# Minibinder interface with a release factor methylase-like protein

The target is the methylase of polypeptide chain release factors-like protein from Actinomycetes, possibly a single domain of it.

Target sequence: MNLDPATRLARRPAQRTGPVVCSLLGRDWDVLRGVHCPADDFSTAYFTAHLPYGPGPFLEMGCGAGVTAITAALQGSSQVMAVDVSAAAVRNTELNARRHGVADTVRAVHSDLFTDVPAGEYDVIFWNSSFVDAPAPEGLPADLARIVFDPGYSLHRRYLHEAQQFLPPCGRLLLGFGSLGNHDLLERLAGEAGLRPVVRDSVTVPGPARLGYSLIELVRTGGAG

Starting binder: KRLVEVPVEGSDDTDDLENEAFLNLGILFISQEIPKESVEKAKVKKIIKLPGENRYLVILEID

Here is the predicted structure of the unmutated complex.
Amino acid sequence: MNLDPATRLARRPAQRTGPVVCSLLGRDWDVLRGVHCPADDFSTAYFTAHLPYGPGPFLEMGCGAGVTAITAALQGSSQVMAVDVSAAAVRNTELNARRHGVADTVRAVHSDLFTDVPAGEYDVIFWNSSFVDAPAPEGLPADLARIVFDPGYSLHRRYLHEAQQFLPPCGRLLLGFGSLGNHDLLERLAGEAGLRPVVRDSVTVPGPARLGYSLIELVRTGGAG
Amino acid sequence: KRLVEVPVEGSDDTDDLENEAFLNLGILFISQEIPKESVEKAKVKKIIKLPGENRYLVILEID
């Protein structure tokens, strides 16, 4: 059988939802009904392990079950804003923040990207992006489709523009990206937003598909930095 | 050199089994704080079909 890599990614068993308890990164995570289970999600594991956490405020777009946002708090971020368009994901992140003892540090907000995020500044802003520039396959639940697909990069365009309102001059805007992404379109959209993508870390998983993952920093052009 | 056994659920397509095994190895190594370079250098040594439907054990060789 010859499945294209984007279809393969969308169909991974790890894309299924709860209720379960799963293990990842040496910890147990509650996963509620309707929330994507992170246990078999290589991208969550990889990006969470390689993000440049610091002592300042951290924001994650698309927090899911909360693995990355909660890890930021455990790594010493002074405040963590966890944002998701799914109310179930917000509740799930709150549950896991309590499980891991960081409920006083992590705030979860139900929002379409930055629309309902309270004003503020974050030293690190991160989105493990839906980097496949294609429509989702027919029959895929909308929650799973949003994890992988962003046709025309309409969400990427909004992220690049909207995030800058929350980014101080020395703040870092980060994007989880992959080899299945449209790098040329990302570069064009970043340029329109006054940004340039810089690969800070990458990995290629061996195997016939040669899946690659890249942690990309979007750097302001013209010296804002 | 070491051998690592990775259980995989999936089709009997060898390419799919290998891709899944490497992704699962990556998750395991990252969770154990093993450098990503060890995953990148891994090679498939053997694929063993297990009892039951769609169950395999993939033997990977790492540095």

Every complex described here is modelled, and every binding outcome is predicted from those models rather than measured.

## The target's Pro206–Ala209 loop

Against the starting design, the first incumbent, N19P with F22T and A42L likely loses heavily on binding. The mutant has no reliable placement on the target. In the incumbent, binder Asn19 hydrogen-bonds to the backbone of target Ala209, Phe22 lies against target Pro206 and Gly207, and Ala42 only grazes Pro206. Proline cannot make that hydrogen bond and may distort the binder's first helix, though any of the substitutions could contribute.

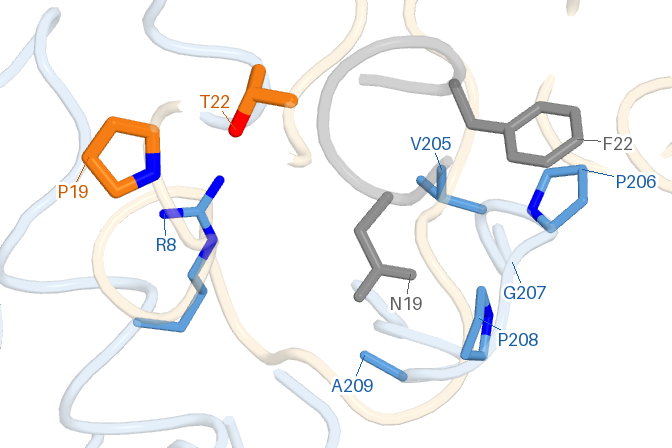
N19P and F22T laid onto the incumbent's pose near target Arg8 and Val205–Ala209, with old side chains gray, new ones orange and target residues blue. Here and below, any dashes link polar atoms that lie close in one sampled model; a bond that most other predictions lack is treated as absent in the text.

Flagging E18A with N19H: probably much looser than the incumbent. Again the model settles on no convincing complex. Binder Glu18 normally rests on target Pro208, so alanine may remove support from that loop, while histidine may fit poorly where Asn19 meets its backbone.

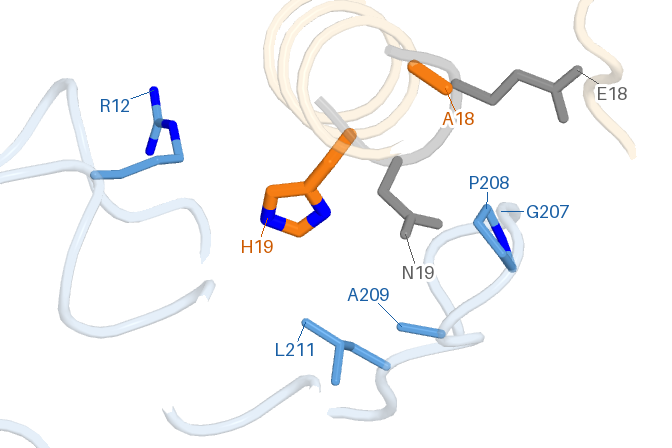
N19H and E18A beside target Arg12, Pro208 and Ala209.

## The helical face around target Phe42

Per the model, binding after I27F and E40Q moves upward, and this mutant becomes the incumbent. Binder Ile27 touches target Asp40, Asp41 and Phe42, whereas Phe27 reaches Leu24, Phe42 and Ala45, plausibly better company for a hydrophobic side chain. Binder Gln40 keeps the glutamate's contacts with target Val203 and Thr204. Elsewhere, binder Phe29 gains target Tyr46 and His50, and binder Lys36 bonds to the backbone of target Ser202, while some packing against target Arg8, Arg12 and Leu211 disappears. Neither substitution can be credited alone.

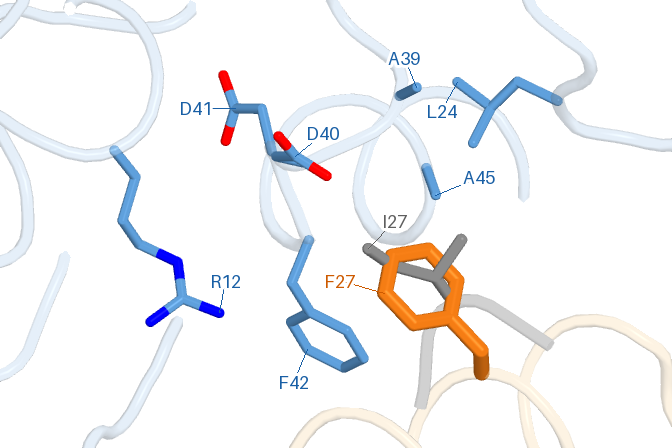
I27F among target Leu24, Asp40, Asp41, Phe42 and Ala45.

Against the incumbent, G26A with E33K likely ties on binding, and the pair is not kept. Binder Gly26 scarcely reaches target Phe42, and alanine's methyl group closes the gap. Binder position 33 makes no lasting contact with either charge. Binder Ile30 picks up target Ala49, but the salt bridge from binder Glu20 to target Arg12 is lost, so gains and losses may cancel.

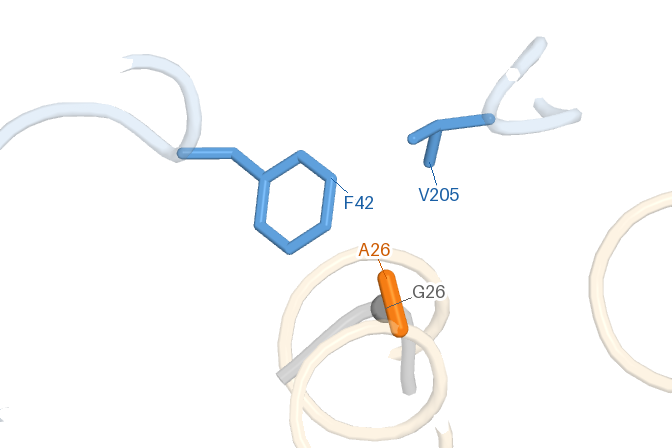
G26A next to target Phe42 and Val205.

Flagging G26A with F29Y: probably tighter than the incumbent, so both carry forward. Binder Ala26 again meets target Phe42, with the same Ala49 gain and Arg12 loss. Binder Phe29 contacts target Tyr46, His50 and Val203; tyrosine trades Val203 for Phe42 and adds a hydrogen bond to His50. Since G26A also appears in the preceding tie, the new hydroxyl is the likelier source of the gain, unless E33K masked a benefit there.

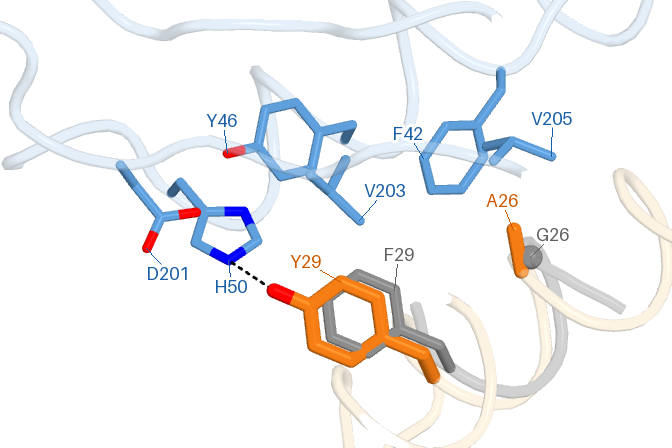
F29Y and G26A with target Phe42, Tyr46, His50 and Val203.

Per the model, binding after L17I and I30T moves downward from the incumbent. Binder position 17 has no steady partner before or after. Binder Ile30 sits against target Phe42, Tyr46 and Ala49, and threonine exchanges Ala49 for Ala45. A smaller, more polar side chain probably suits this hydrophobic patch less well, even though binder Tyr29 gains a contact with target Val203.

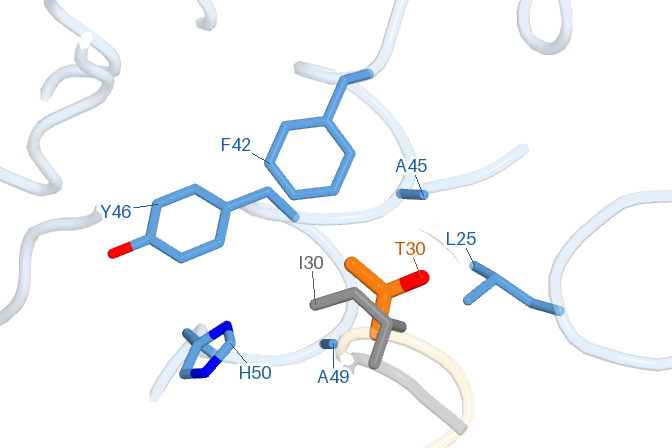
I30T facing target Phe42, Ala45, Tyr46 and Ala49.

Against the incumbent, E18L with I30M likely loses by a wide margin. Binder Leu18 still rests on target Pro208, and Met30, like threonine, touches target Ala45 instead of Ala49. These modest shifts do not explain so large a drop. Flexible methionine may fit less snugly than branched isoleucine, or the lost charge at binder position 18 may matter.

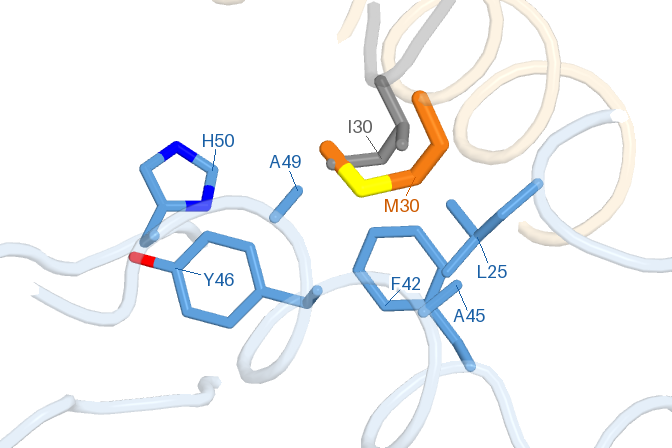
I30M facing target Phe42, Ala45, Tyr46 and Ala49.

## The target strand at Thr204 and the interface rim

Flagging L17I, N24R and Q40E: probably tighter than the incumbent, and all three are kept. Binder positions 17 and 24 have no consistent target partner in either form. The restored Glu40, on the binder's second helix, leans on target Val203 and hydrogen-bonds to the Thr204 backbone just as glutamine does. The contacts leave this gain unexplained.

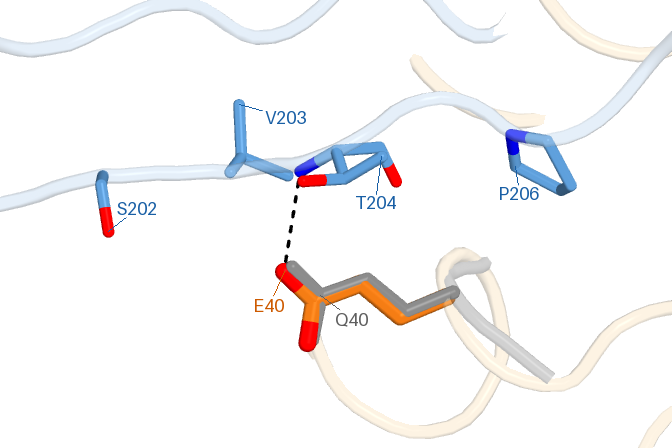
Q40E alongside target Ser202, Val203 and Thr204.

Per the model, binding after F22I and E40V falls far below the incumbent's. No dependable complex emerges. Valine lacks the polar group that links binder Glu40 to target Thr204, and isoleucine lacks the flat ring that binder Phe22 lays over target Pro206 and Gly207. Either loss could be responsible.

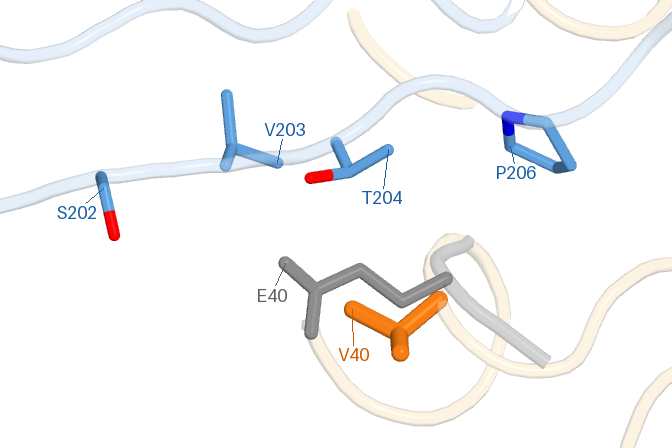
E40V laid onto the incumbent's pose near target Val203, Thr204 and Pro206.

Against the incumbent, N19L with A26M and E40Y likely loses badly on binding. The model cannot place this mutant with confidence. Leucine cannot reproduce the hydrogen bond from binder Asn19 to target Ala209. Methionine may also crowd target Phe42, which alanine already reaches, and tyrosine may be too bulky to replace glutamate at target Thr204.

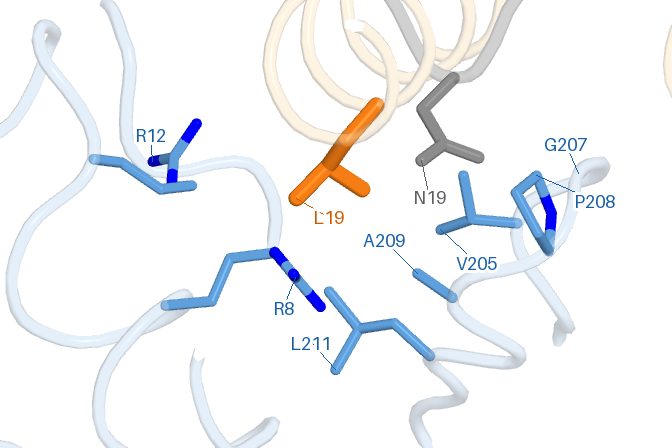
N19L near target Arg12, Pro208, Ala209 and Leu211.

Flagging S31D with Q32G: probably tighter than the incumbent, which this mutant replaces. Neither binder position holds a steady target contact before or after, so the interface offers no direct explanation. They sit where the first helix gives way to a loop, and glycine's backbone freedom may ease that turn.

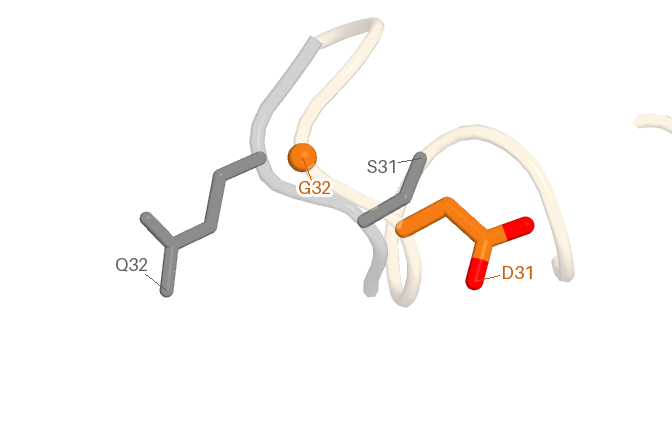
S31D and Q32G on the binder, with no target residue near enough to draw.

## Target His50, the proline loop and the nearby arginines

Per the model, binding after N19L and Y29Q moves sharply downward from the incumbent. The bound arrangement becomes uncertain. Leucine removes the amide that binder Asn19 offers to target Ala209, and glutamine removes the ring that binder Tyr29 sets against target Tyr46 and His50. Separate parts of the interface are probably weakened together.

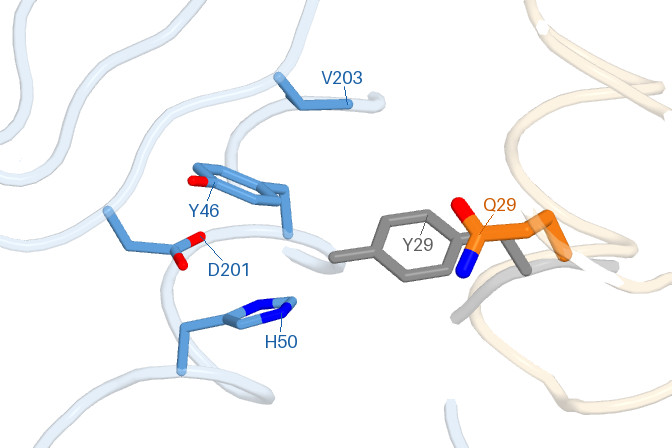
Y29Q beside target Tyr46, His50, Asp201 and Val203.

Against the incumbent, N19F with E40N likely loses a great deal of binding. Binder Phe19 contacts target Arg12 and Leu211, giving up Pro208 and the hydrogen bond to Ala209. Binder Glu18 also leaves target Pro208, although binder Leu23 gains target Val205. The shorter Asn40 keeps the bond to target Thr204 but loses Val203. The new packing seems a poor exchange for the hold on the loop and strand.

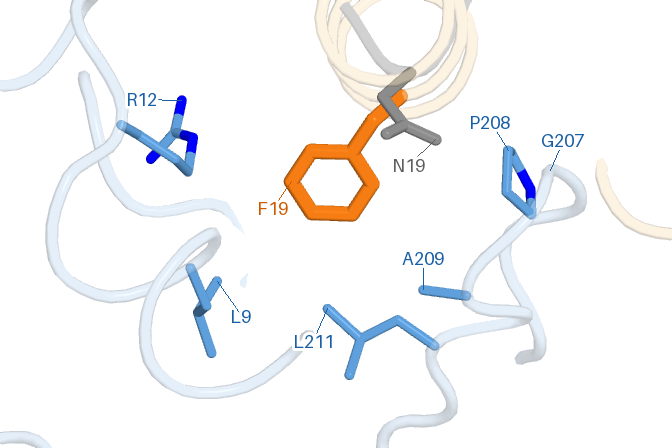
N19F among target Arg12, Pro208, Ala209 and Leu211.

Flagging D16K with F22T: probably looser than the incumbent. Binder Asp16 forms a salt bridge with target Arg8, and lysine puts a positive charge beside that arginine instead. Binder Thr22 touches target Pro206 and hydrogen-bonds to its backbone, but no longer covers Gly207. The new bond apparently fails to offset the repulsion, the missing ring, or both.

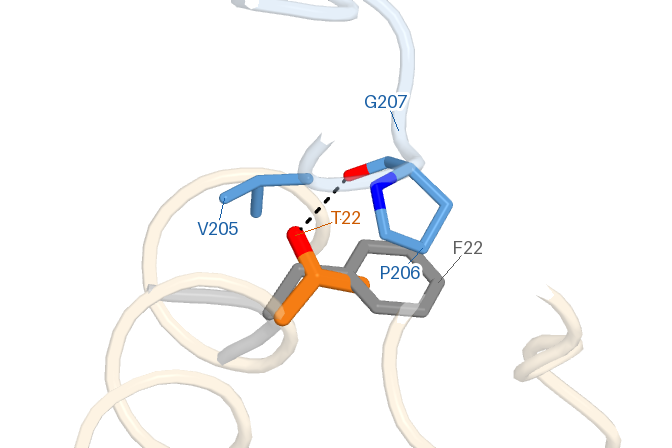
F22T against target Val205, Pro206 and Gly207.

Per the model, binding after F22R, F27L and V39I drops steeply relative to the incumbent. There is no trustworthy pose to inspect. The binder loses the Phe22 ring from target Pro206 and Gly207, and the Phe27 ring from target Leu24, Phe42 and Ala45. Binder Val39 only brushes target Pro206, making the aromatic losses the more plausible cause.

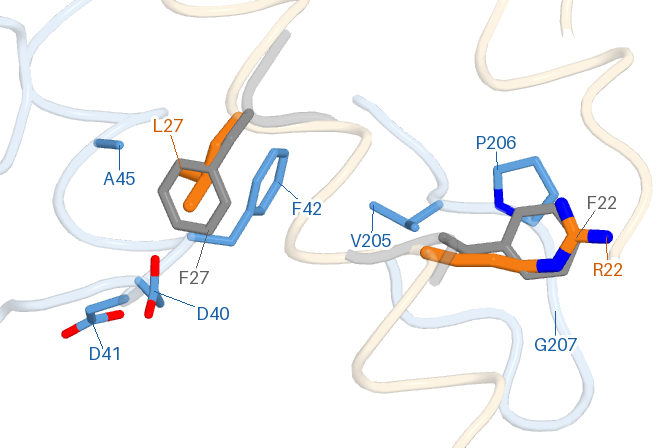
F27L and F22R with target Phe42, Ala45, Pro206 and Gly207.

Against the incumbent, N19K with E20V likely loses heavily on binding. The model again finds no clear binding mode. Valine cannot keep the salt bridge from binder Glu20 to target Arg12. Lysine is probably too long to mimic binder Asn19 at target Ala209, and it brings positive charge toward target Arg8 and Arg12.

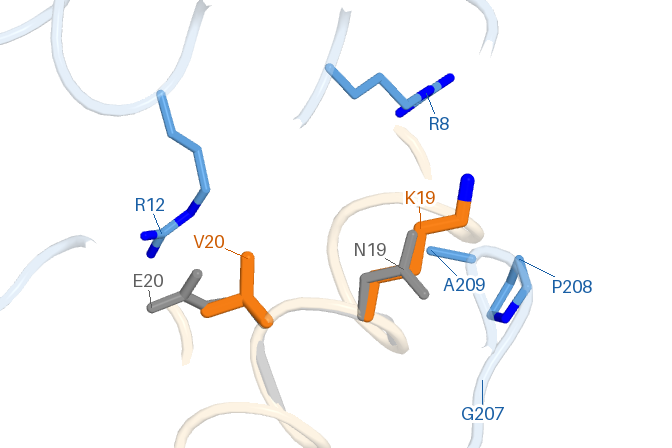
N19K and E20V laid onto the incumbent's pose near target Arg8, Arg12, Pro208 and Ala209.

## The whole interface

The best design carries L17I, N24R, G26A, I27F, F29Y, S31D and Q32G, and is predicted to bind far better than the start, with a confidently modelled interface.

Final binder: KRLVEVPVEGSDDTDDIENEAFLRLAFLYIDGEIPKESVEKAKVKKIIKLPGENRYLVILEID

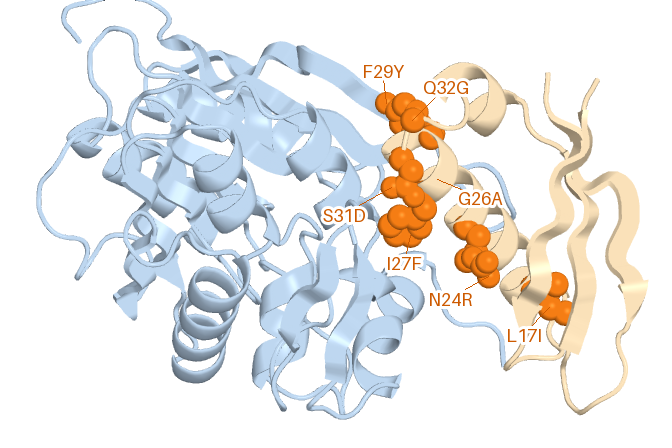
The final complex, with the target pale blue, the binder pale orange and side chains that differ from the start shown as orange spheres.

The predictions favor a binder helix that covers target Phe42 and its neighbours with hydrophobic side chains: Leu23, a small Ala26, an aromatic Phe27 and a branched Ile30. Beside them, binder Tyr29 supplies a ring for target Tyr46 and a hydroxyl for His50. At the target's proline loop, they favor an aromatic ring at binder position 22 and a short amide at 19, supported by binder Asp15 and Glu18. Every mutant that replaces Asn19 is predicted to bind far worse, although each carries other substitutions too.

Around this core, the models favor acidic binder residues at 16 and 20 opposite target Arg8 and Arg12, lysine at 36 opposite target Asp201, and glutamate or glutamine at 40 to reach both target Val203 and the Thr204 backbone. With the caution that no substitution is tested alone, they argue against positive charge near the target's arginines, threonine or methionine at binder position 30, loss of the binder's rings at 22, 27 or 29, and trading hydrogen bonds to the target backbone for hydrophobic bulk.